User: An arginine stands out in the site on this FCP1 homology domain-containing protein from the Microgenomates group, pairing with a glutamate of an 81-residue minibinder.

Target: MAKNIQLKLISDFNGVIFDMGAGALRADLVELYQKIADHHEIFLFTEGTNYQLANVYETVTELFDKVYESTDIGYLKNDPEAYRWIASDLNVQTGDLVFVDDSIERVEAAKMAGAQVFHVTSIDALKEFLEHLFIENSDEKSE

Starting binder: MEEEVVKVLSKKLSDEQLKIILEMFIKFVDMILKRGLLEEGMKFKDLTEEQKKIFADFFFENIGGSYEAAEKLVKEMEAVQ

Predicted starting complex, target first:
């Protein structure tokens, strides 16, 4: 039996997939997330509903397997318990979560809970990280 | 606290947007009460500076725009009383 450990992407909204300056989703990240979603479950974790007010709700709900909201789970994103809660809801270990966020405080909370993390300081660096972790490892083709 | 939010945001948001924000606001207040980050019966004018930051974060995450705009909303809500 192949290993059943499969990483789950937990993405931030504002400043990651959503370009707050442009008021729109980053088309290149949407494409990458769609590609990741072909073989992995992907999730959004947000403290708010800006994704709905920014008129991108339909795209977000179609792209992600589930949207976790702090008000639903009962923990803010700077609380390590949020990531333990999400892992429990997904029936995985916190080490199976890959959390990406532009806030160091939230990244540190996820890391403290045992998640794999990426502090987003550059969208290009994020894309390289995700491609290596989710695409290159699963992109086996017959040659 | 709902009354202050409605009074300030009804002038800035459509009725549909306001409904969405109010639904989330009610859930948010319930959560932070359960976490011990807020006391029952508080109004915006009663908040500590730390608590004002919690609500500024809420408006930023739910409405968007700049963090400065979110802080200004909290100040407007303090003044409703």
């Amino acid at each position: 039996m192949a290993k059943n450990i499969q990483l789950k992407l937990i993405s931030d909204f504002n400043g990651v997939i959503f370009d707050m300056g442009a008021g729109a989703l980053r088309a290149d990240l949407v494409e990458l997330y769609q590609k990741i979603a072909d073989h992995h479950e992907i999730f959004l974790f947000t403290e708010g509903t800006n994704y709905q007010l920014a008129n991108v709700y339909e795209t977000v709900t179609e792209l992600f397997d589930k949207v976790y909201e702090s008000t639903d789970i009962g923990y803010l994103k700077n609380d390590p318990e949020a990531y333990r809660w999400i892992a429990s809801d997904l029936n995985v270990q916190t080490g199976d979560l890959v959390f990406v966020d532009d806030s160091i405080e939230r990244v540190e909370a996820a890391k403290m809970a045992g998640a794999q993390v990426f502090h987003v300081t550059s969208i290009d660096a994020l894309k390289e990280f995700l491609e290596h972790l989710f695409i290159e490892n699963s992109d086996e083709k017959s040659e | 606290m709902e009354e202050e939010v409605v009074k300030v945001l009804s002038k800035k948001l459509s009725d549909e947007q306001l409904k969405i924000i109010l639904e989330m606001f009610i859930k948010f207040v319930d959560m932070i009460l359960k976490r011990g980050l807020l006391e029952e019966g508080m109004k915006f004018k009663d908040l500590t500076e730390e608590q004002k930051k919690i609500f500024a974060d809420f408006f930023f995450e739910n409405i968007g725009g700049s963090y400065e705009a979110a802080e200004k909303l909290v100040k407007e809500m303090e003044a409703v009383q």

How do they fit together?

Advisor: The structures and outcomes here all come from computation, not measurement. The arginine is the target's R106, and its partner is E61 in the binder's third helix, flanked by F60 and N62. The binder's second helix lies across target residues T49, L53, T71 and L76. Each variant is compared with the working design, the best so far.

User: Would I regret ordering I to L at position 21 together with F to Y at position 60?

Advisor: Probably; predicted binding gets worse. The binder's I21 rests against target L53, whereas leucine finds no stable partner. Y60 still meets target M20, but binder E61 loses its backbone hydrogen bond with target N50. Either mutation could be responsible, and neither is kept.

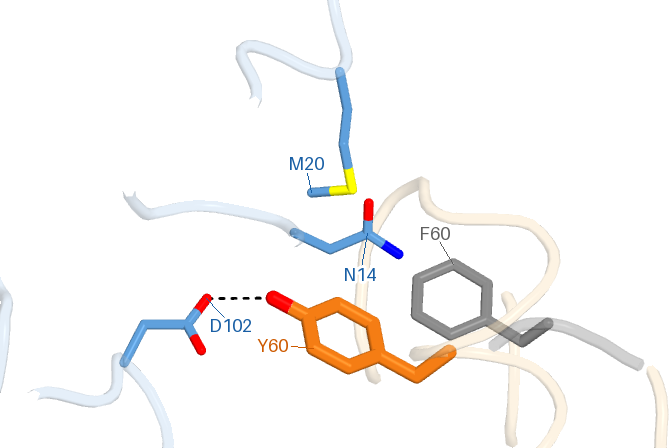
F to Y at position 60, with the old side chain in gray, the new one in orange and target N14, M20 and D102 in blue. Only one of the repeated predictions is pictured each time, with dashes for its possible hydrogen bonds; the text counts only contacts that most of the models share.

User: Does K to N at position 27 reduce predicted binding?

Advisor: Yes, it reduces it sharply. K27, in the binder's second helix, lies against target T71 and forms a salt bridge with D72. Asparagine is shorter and neutral, so it cannot supply that charge pair. The variant has no reliably modelled placement on the target.

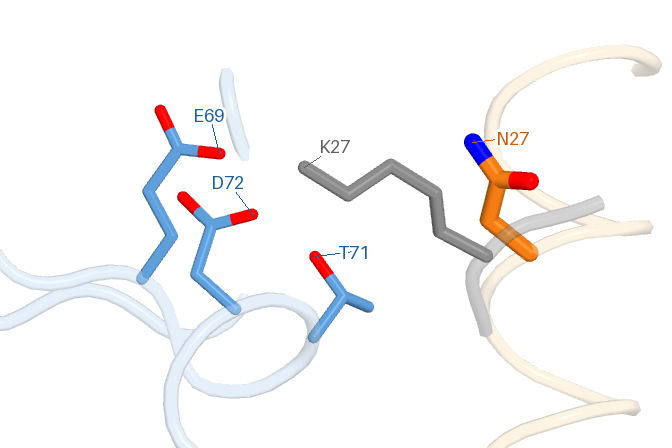
K to N at position 27, near target E69, T71 and D72.

User: What is the expected effect of K to L at position 27?

Advisor: It is expected to diminish binding greatly. Leucine could in principle replace the lysine's greasy contact with target T71, but offers nothing to D72. The complex is again uncertain, suggesting that a hydrocarbon chain alone is insufficient.

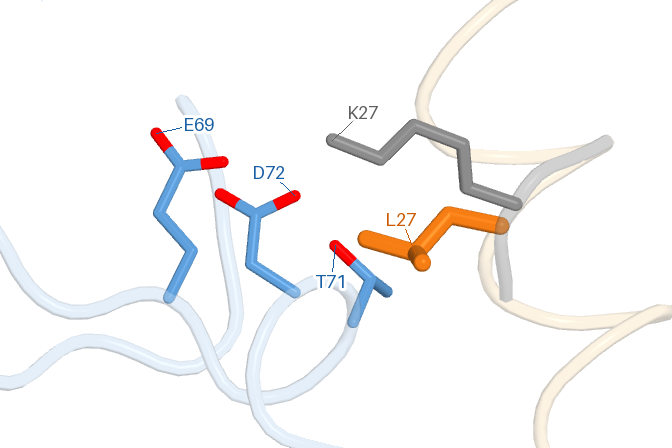
K to L at position 27, laid onto the earlier design's pose beside target E69, T71 and D72.

User: True or false: I to L at position 20 with K to Q at position 27 is predicted to bind less tightly than the working design.

Advisor: True, it is predicted to bind much less tightly, with no dependable arrangement. The binder's I20 normally touches target L53, and leucine branches differently. Glutamine is closer to lysine in length but lacks its charge. That loss could suffice, so this says little about L20.

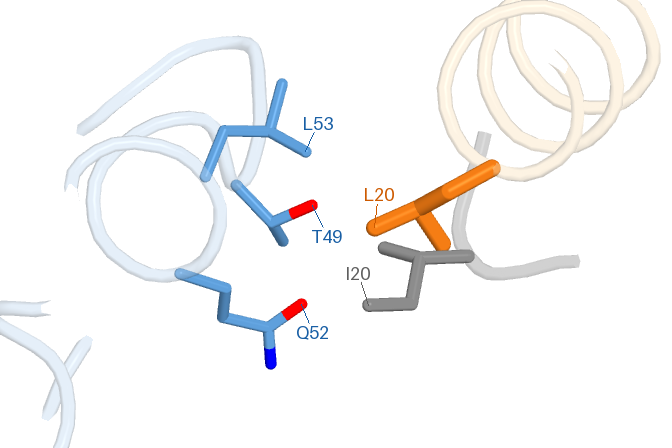
I to L at position 20, beside target T49, Q52 and L53.

User: Does K to F at position 27 give tighter predicted binding to the target?

Advisor: No; predicted binding is far weaker, and the binder's placement is unresolved. A rigid ring replaces a flexible, charged chain beside target T71 and D72. Every replacement tried here removes the positive charge, which may suit the acidic surroundings. K27 stays.

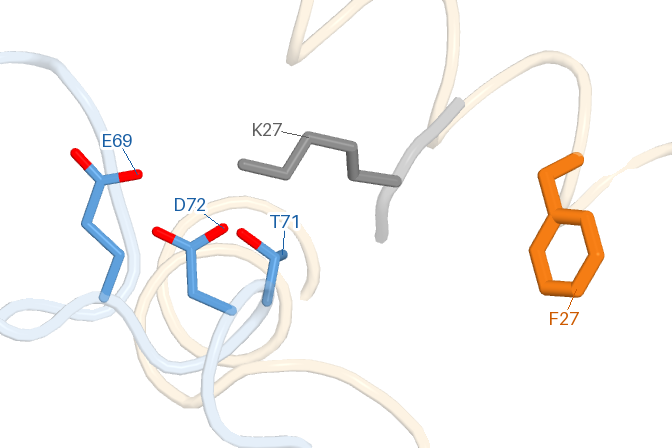
K to F at position 27, laid onto the earlier design's pose near target E69, T71 and D72.

User: Is the variant with F to T at position 28 and F to W at position 60 expected to bind more tightly?

Advisor: No, it is expected to bind much less tightly. The binder's F28 spans target T71 and L76, while F60 leans on M20. Threonine may leave a gap and tryptophan may crowd its neighbours, but without a trustworthy structure the effects cannot be separated.

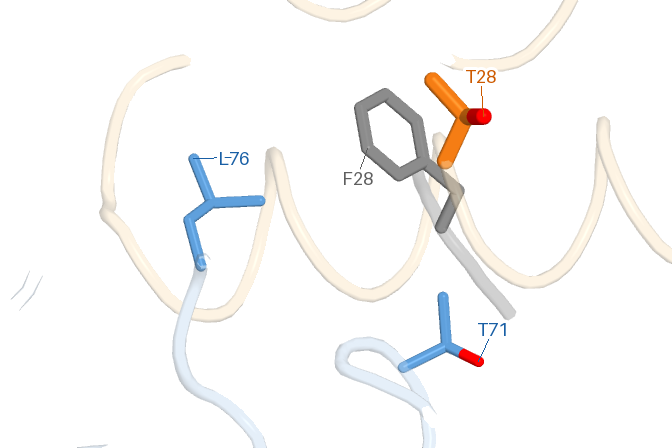
F to T at position 28, laid onto the earlier design's pose by target T71 and L76.

User: Is N to S at position 62 something I'd regret ordering?

Advisor: No, it improves predicted binding. The binder's N62 touches target G48 and hydrogen-bonds with T49. Serine keeps hydrogen bonds to T49 and adds a backbone-to-backbone one with N50. Elsewhere, binder I32 and I54 reach target L76, and binder E61 gains a salt bridge with target K77. The smaller side chain probably lets the helix settle closer. This becomes the working design.

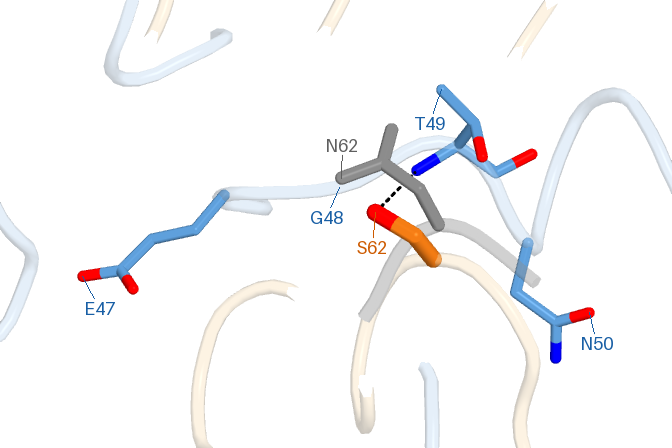
N to S at position 62, alongside target E47, G48, T49 and N50.

User: Does F to Y at position 60 with E to D at position 61 reduce predicted binding?

Advisor: Yes, by a large margin. Binder Y60 preserves contact with target N14 and M20 and adds a hydrogen bond to D102. Binder D61 keeps the salt bridge with target R106, but loses the one with K77 and the hydrogen bonds to T46 and T49. Aspartate may be too short for this network while still sitting near the target's acidic D12 and E47, though the tyrosine could also contribute.

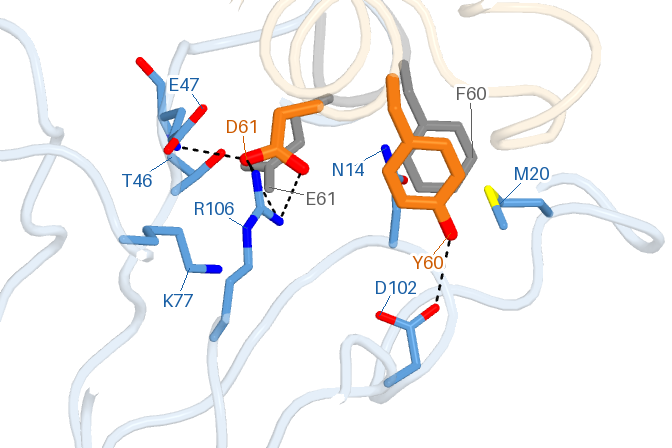
E to D at position 61 and F to Y at position 60, among target N14, M20, T46, E47, K77, D102 and R106.

User: What should I expect from I to W at position 21?

Advisor: Much weaker predicted binding. Like leucine earlier, tryptophan fails to hold the isoleucine's contact with target L53. Binder L13 picks up target Y51, and binder D57 no longer sits near the like charge of target E47, but these do not compensate. The spot seems to need a particular compact shape.

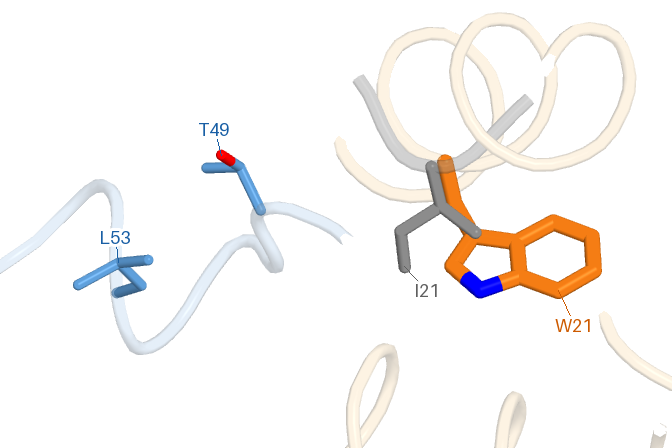
I to W at position 21, near target T49 and L53.

User: True or false: R to K at position 35 with F to Y at position 58 weakens predicted binding.

Advisor: True, it weakens it greatly. The binder's R35 lies against target Y75, and lysine trades that for a hydrogen bond to the G74 backbone. Binder F58 only grazes target E47, whereas tyrosine presses on E47 and G48. Losing arginine's flat group against the ring may matter, but the contacts do not clearly explain so large a drop.

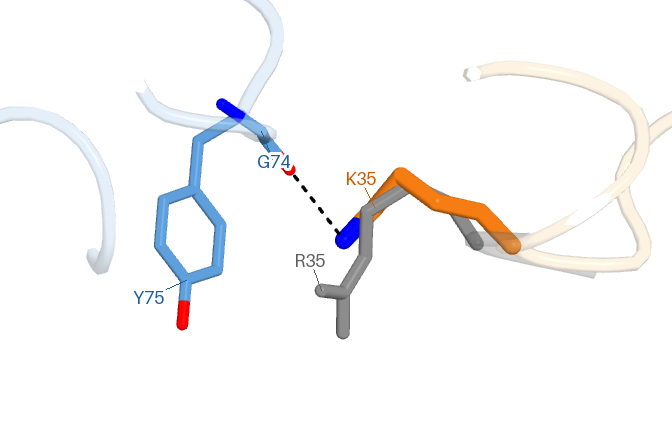
R to K at position 35, beside target G74 and Y75.

User: Is L to R at position 37 with F to Y at position 58 predicted to bind more tightly than the working design?

Advisor: No; predicted binding is far weaker, and no convincing complex emerges. L37, in a binder loop, touches target L76, so arginine brings charge to a hydrophobic contact. The tyrosine adds a hydroxyl near target E47. Both variants carrying it fare badly, but neither isolates it.

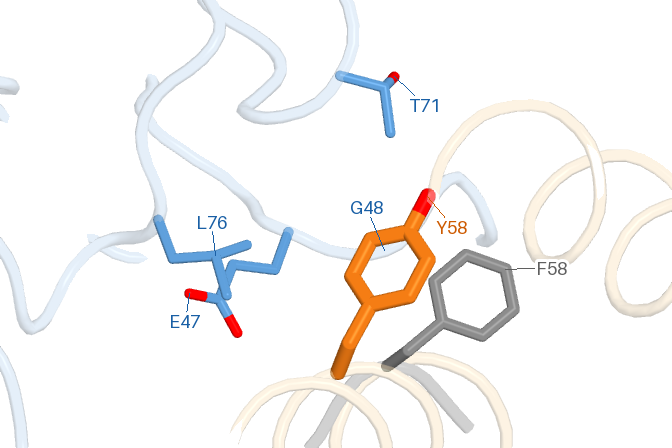
F to Y at position 58, with target E47, G48, T71 and L76.

User: Do M to L at position 24 and F to T at position 28 together tighten predicted binding?

Advisor: No, they loosen it considerably, leaving the binder's position in doubt. Its M24 lies across target T49 and T71, and F28 continues that surface toward L76. Shortening both plausibly hollows out the second helix's contact face, although their shares of the loss are unknown.

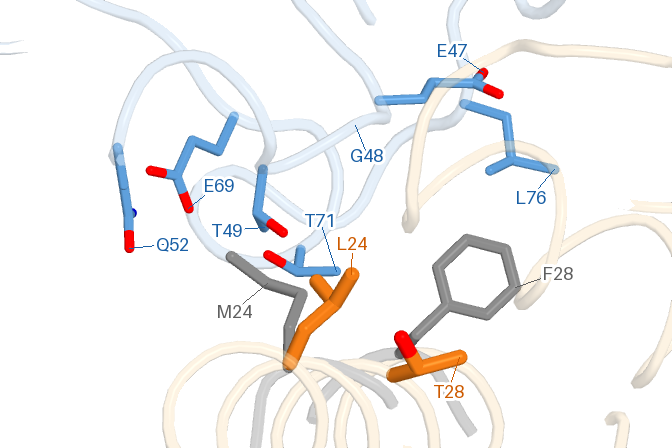
M to L at position 24 and F to T at position 28, facing target T49, E69, T71 and L76.

User: Would I regret ordering E to Q at position 61 with G to W at position 65?

Advisor: Probably; predicted binding gets much worse, with no credible fit. Glutamine would ease the repulsion between binder E61 and target D12 and E47, but forfeits the salt bridges with K77 and R106. Tryptophan also adds bulk to a binder loop that just skims target M20. Either change could be the cause.

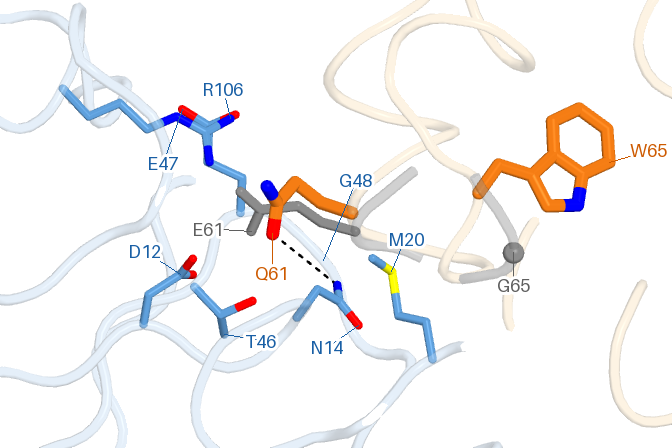
E to Q at position 61 and G to W at position 65, with target D12, M20, E47 and R106.

User: Does F to N at position 58 reduce predicted binding?

Advisor: Yes, severely, and the modelled arrangement becomes unreliable. The binder's F58 makes only glancing contact with target E47, so direct contacts do not explain this. Its ring may support the binder's own fold, a job a small polar side chain would do poorly.

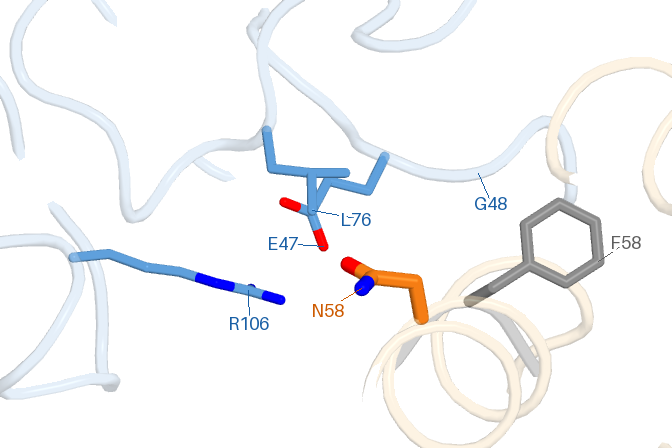
F to N at position 58, near target E47, G48, L76 and R106.

User: Briefly, what is the expected effect of F to V at position 60?

Advisor: It is expected to diminish binding substantially. The binder's F60 rests on target N14 and M20, and its backbone hydrogen-bonds to N14. Valine only brushes N14 and loses both M20 and that bond. This single mutation suggests that the ring's reach helps seat the third helix.

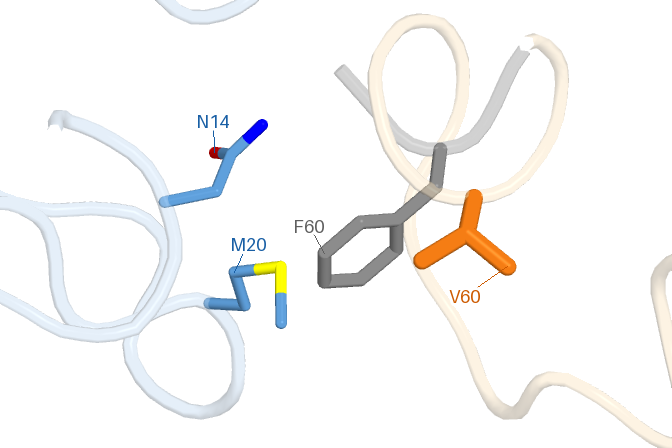
F to V at position 60, beside target N14 and M20.

User: True or false: E to K at position 61 with G to E at position 64 is predicted to bind less tightly.

Advisor: True, far less tightly in the prediction, which yields no settled complex. Lysine might suit target D12 and E47, but would face like charges at K77 and R106. Glutamate replaces a binder loop glycine that lightly touches target N14, M20 and N50, where room may be scarce. Neither effect is isolated.

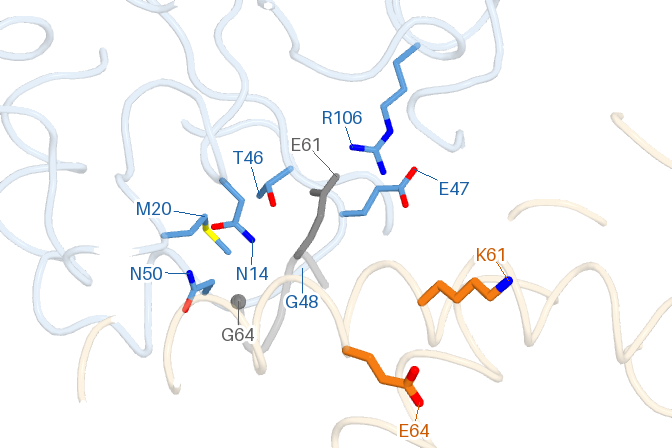
E to K at position 61 and G to E at position 64, laid onto the earlier design's pose near target N14, E47, N50 and R106.

User: With I to V at position 21 and M to K at position 24, is the binder predicted to hold the target more tightly?

Advisor: Yes, it is predicted to bind more tightly. Valine, branched close to the backbone like isoleucine, retains target L53. Lysine keeps methionine's contacts with target T49 and T71 and adds a salt bridge with E69. Binder I20 gains target Q52, and binder D57 is no longer close to target E47, although binder E61 loses its pairing with target K77. The new charge pair is a plausible cause, but the mutations come together. Both enter the working design.

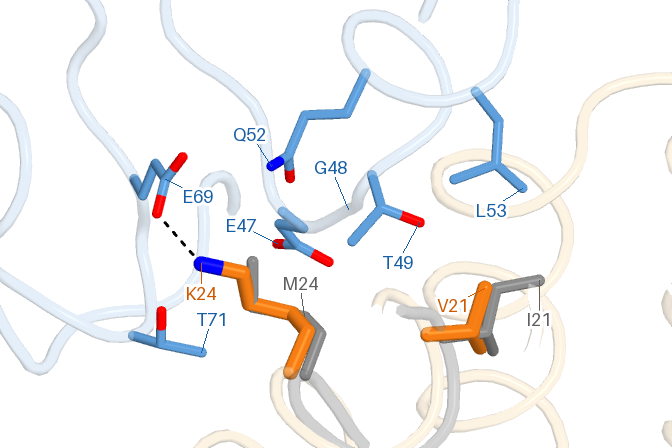
M to K at position 24 and I to V at position 21, with target T49, Q52, L53, E69 and T71.

User: Does K to Y at position 24 with G to W at position 65 tighten predicted binding?

Advisor: No, it weakens it greatly. Binder Y24 touches target G48, T49, E69 and T71 and hydrogen-bonds to the last two, but the salt bridge is gone. W65, like glycine, hardly meets target M20. Binder I20 loses target Q52, binder M31 loses target Y75, and binder D57 again approaches target E47. Either large ring may shift the binder.

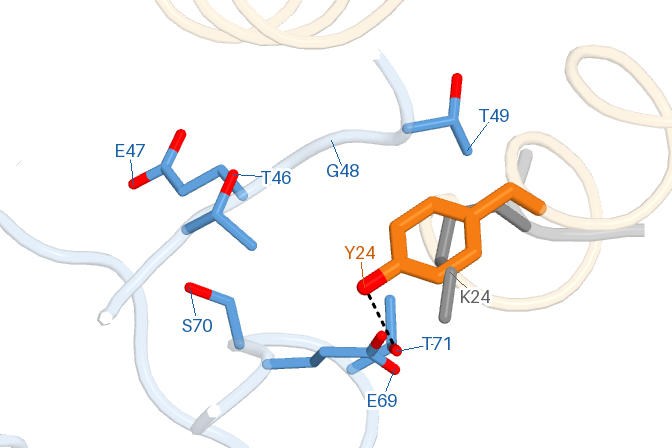
K to Y at position 24, among target G48, T49, E69 and T71.

User: Would I regret ordering K to Y at position 24 with S to W at position 62?

Advisor: Probably; predicted binding gets far worse, with no well-defined placement. Tyrosine removes the charge facing target E69. Tryptophan puts a large ring where the binder's S62 nestles against target T49 and N50. Crowding would fit the earlier gain from shrinking this residue, but is not tested alone.

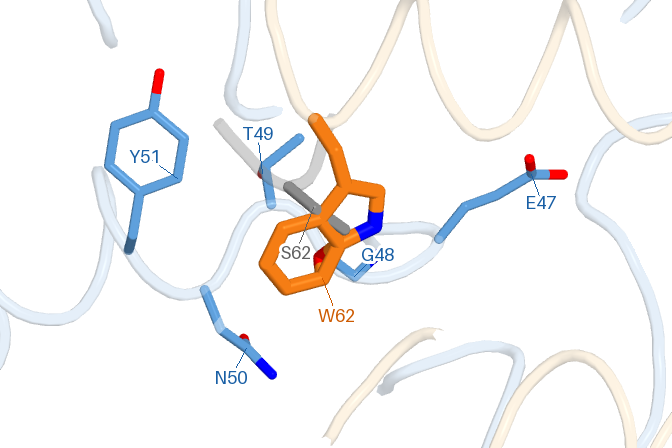
S to W at position 62, alongside target E47, G48, T49, N50 and Y51.

User: Which design is best overall?

Advisor: The one carrying I to V at position 21, M to K at position 24 and N to S at position 62. Its interface is confidently modelled, and its predicted binding is far better than the starting binder's.

Final binder: MEEEVVKVLSKKLSDEQLKIVLEKFIKFVDMILKRGLLEEGMKFKDLTEEQKKIFADFFFESIGGSYEAAEKLVKEMEAVQ

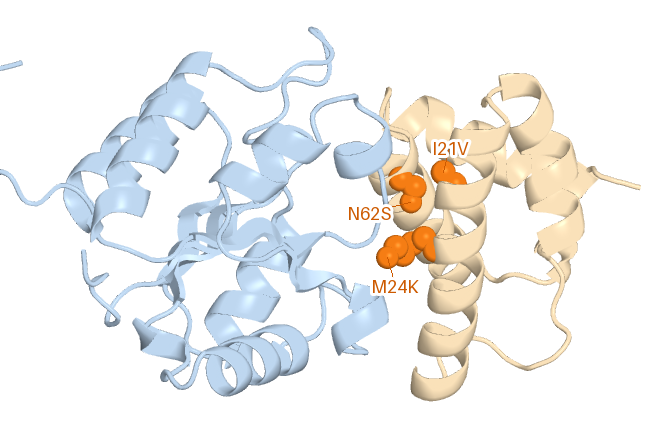
The whole final complex, with the target in pale blue, the binder in pale orange and the side chains that differ from the start as orange spheres.

User: What does this target want from a binder?

Advisor: Along the binder's second helix, the predictions favor compact branched side chains at positions 20 and 21 against target L53, and lysine at 24 reaching target E69. They also favor lysine at 27 beside target T71, although its initial salt bridge with D72 is absent from the final model. Binder F28, M31, I32, L37 and I54 form a hydrophobic cluster around target L76, with binder R35 against target Y75.

On the third helix, they favor phenylalanine at 58, possibly for the fold, and at 60 against target N14 and M20. Glutamate at 61 reaches target T46 and R106, and a small serine at 62 fits against target T49 and N50.

The predictions argue against neutral residues at binder position 27, tryptophan at 21, asparagine at 58 and valine at 60. On the weaker evidence of paired mutations, they also discourage shrinking F28, replacing E61, or adding bulk at positions 24, 62, 64 and 65, even where new contacts appear.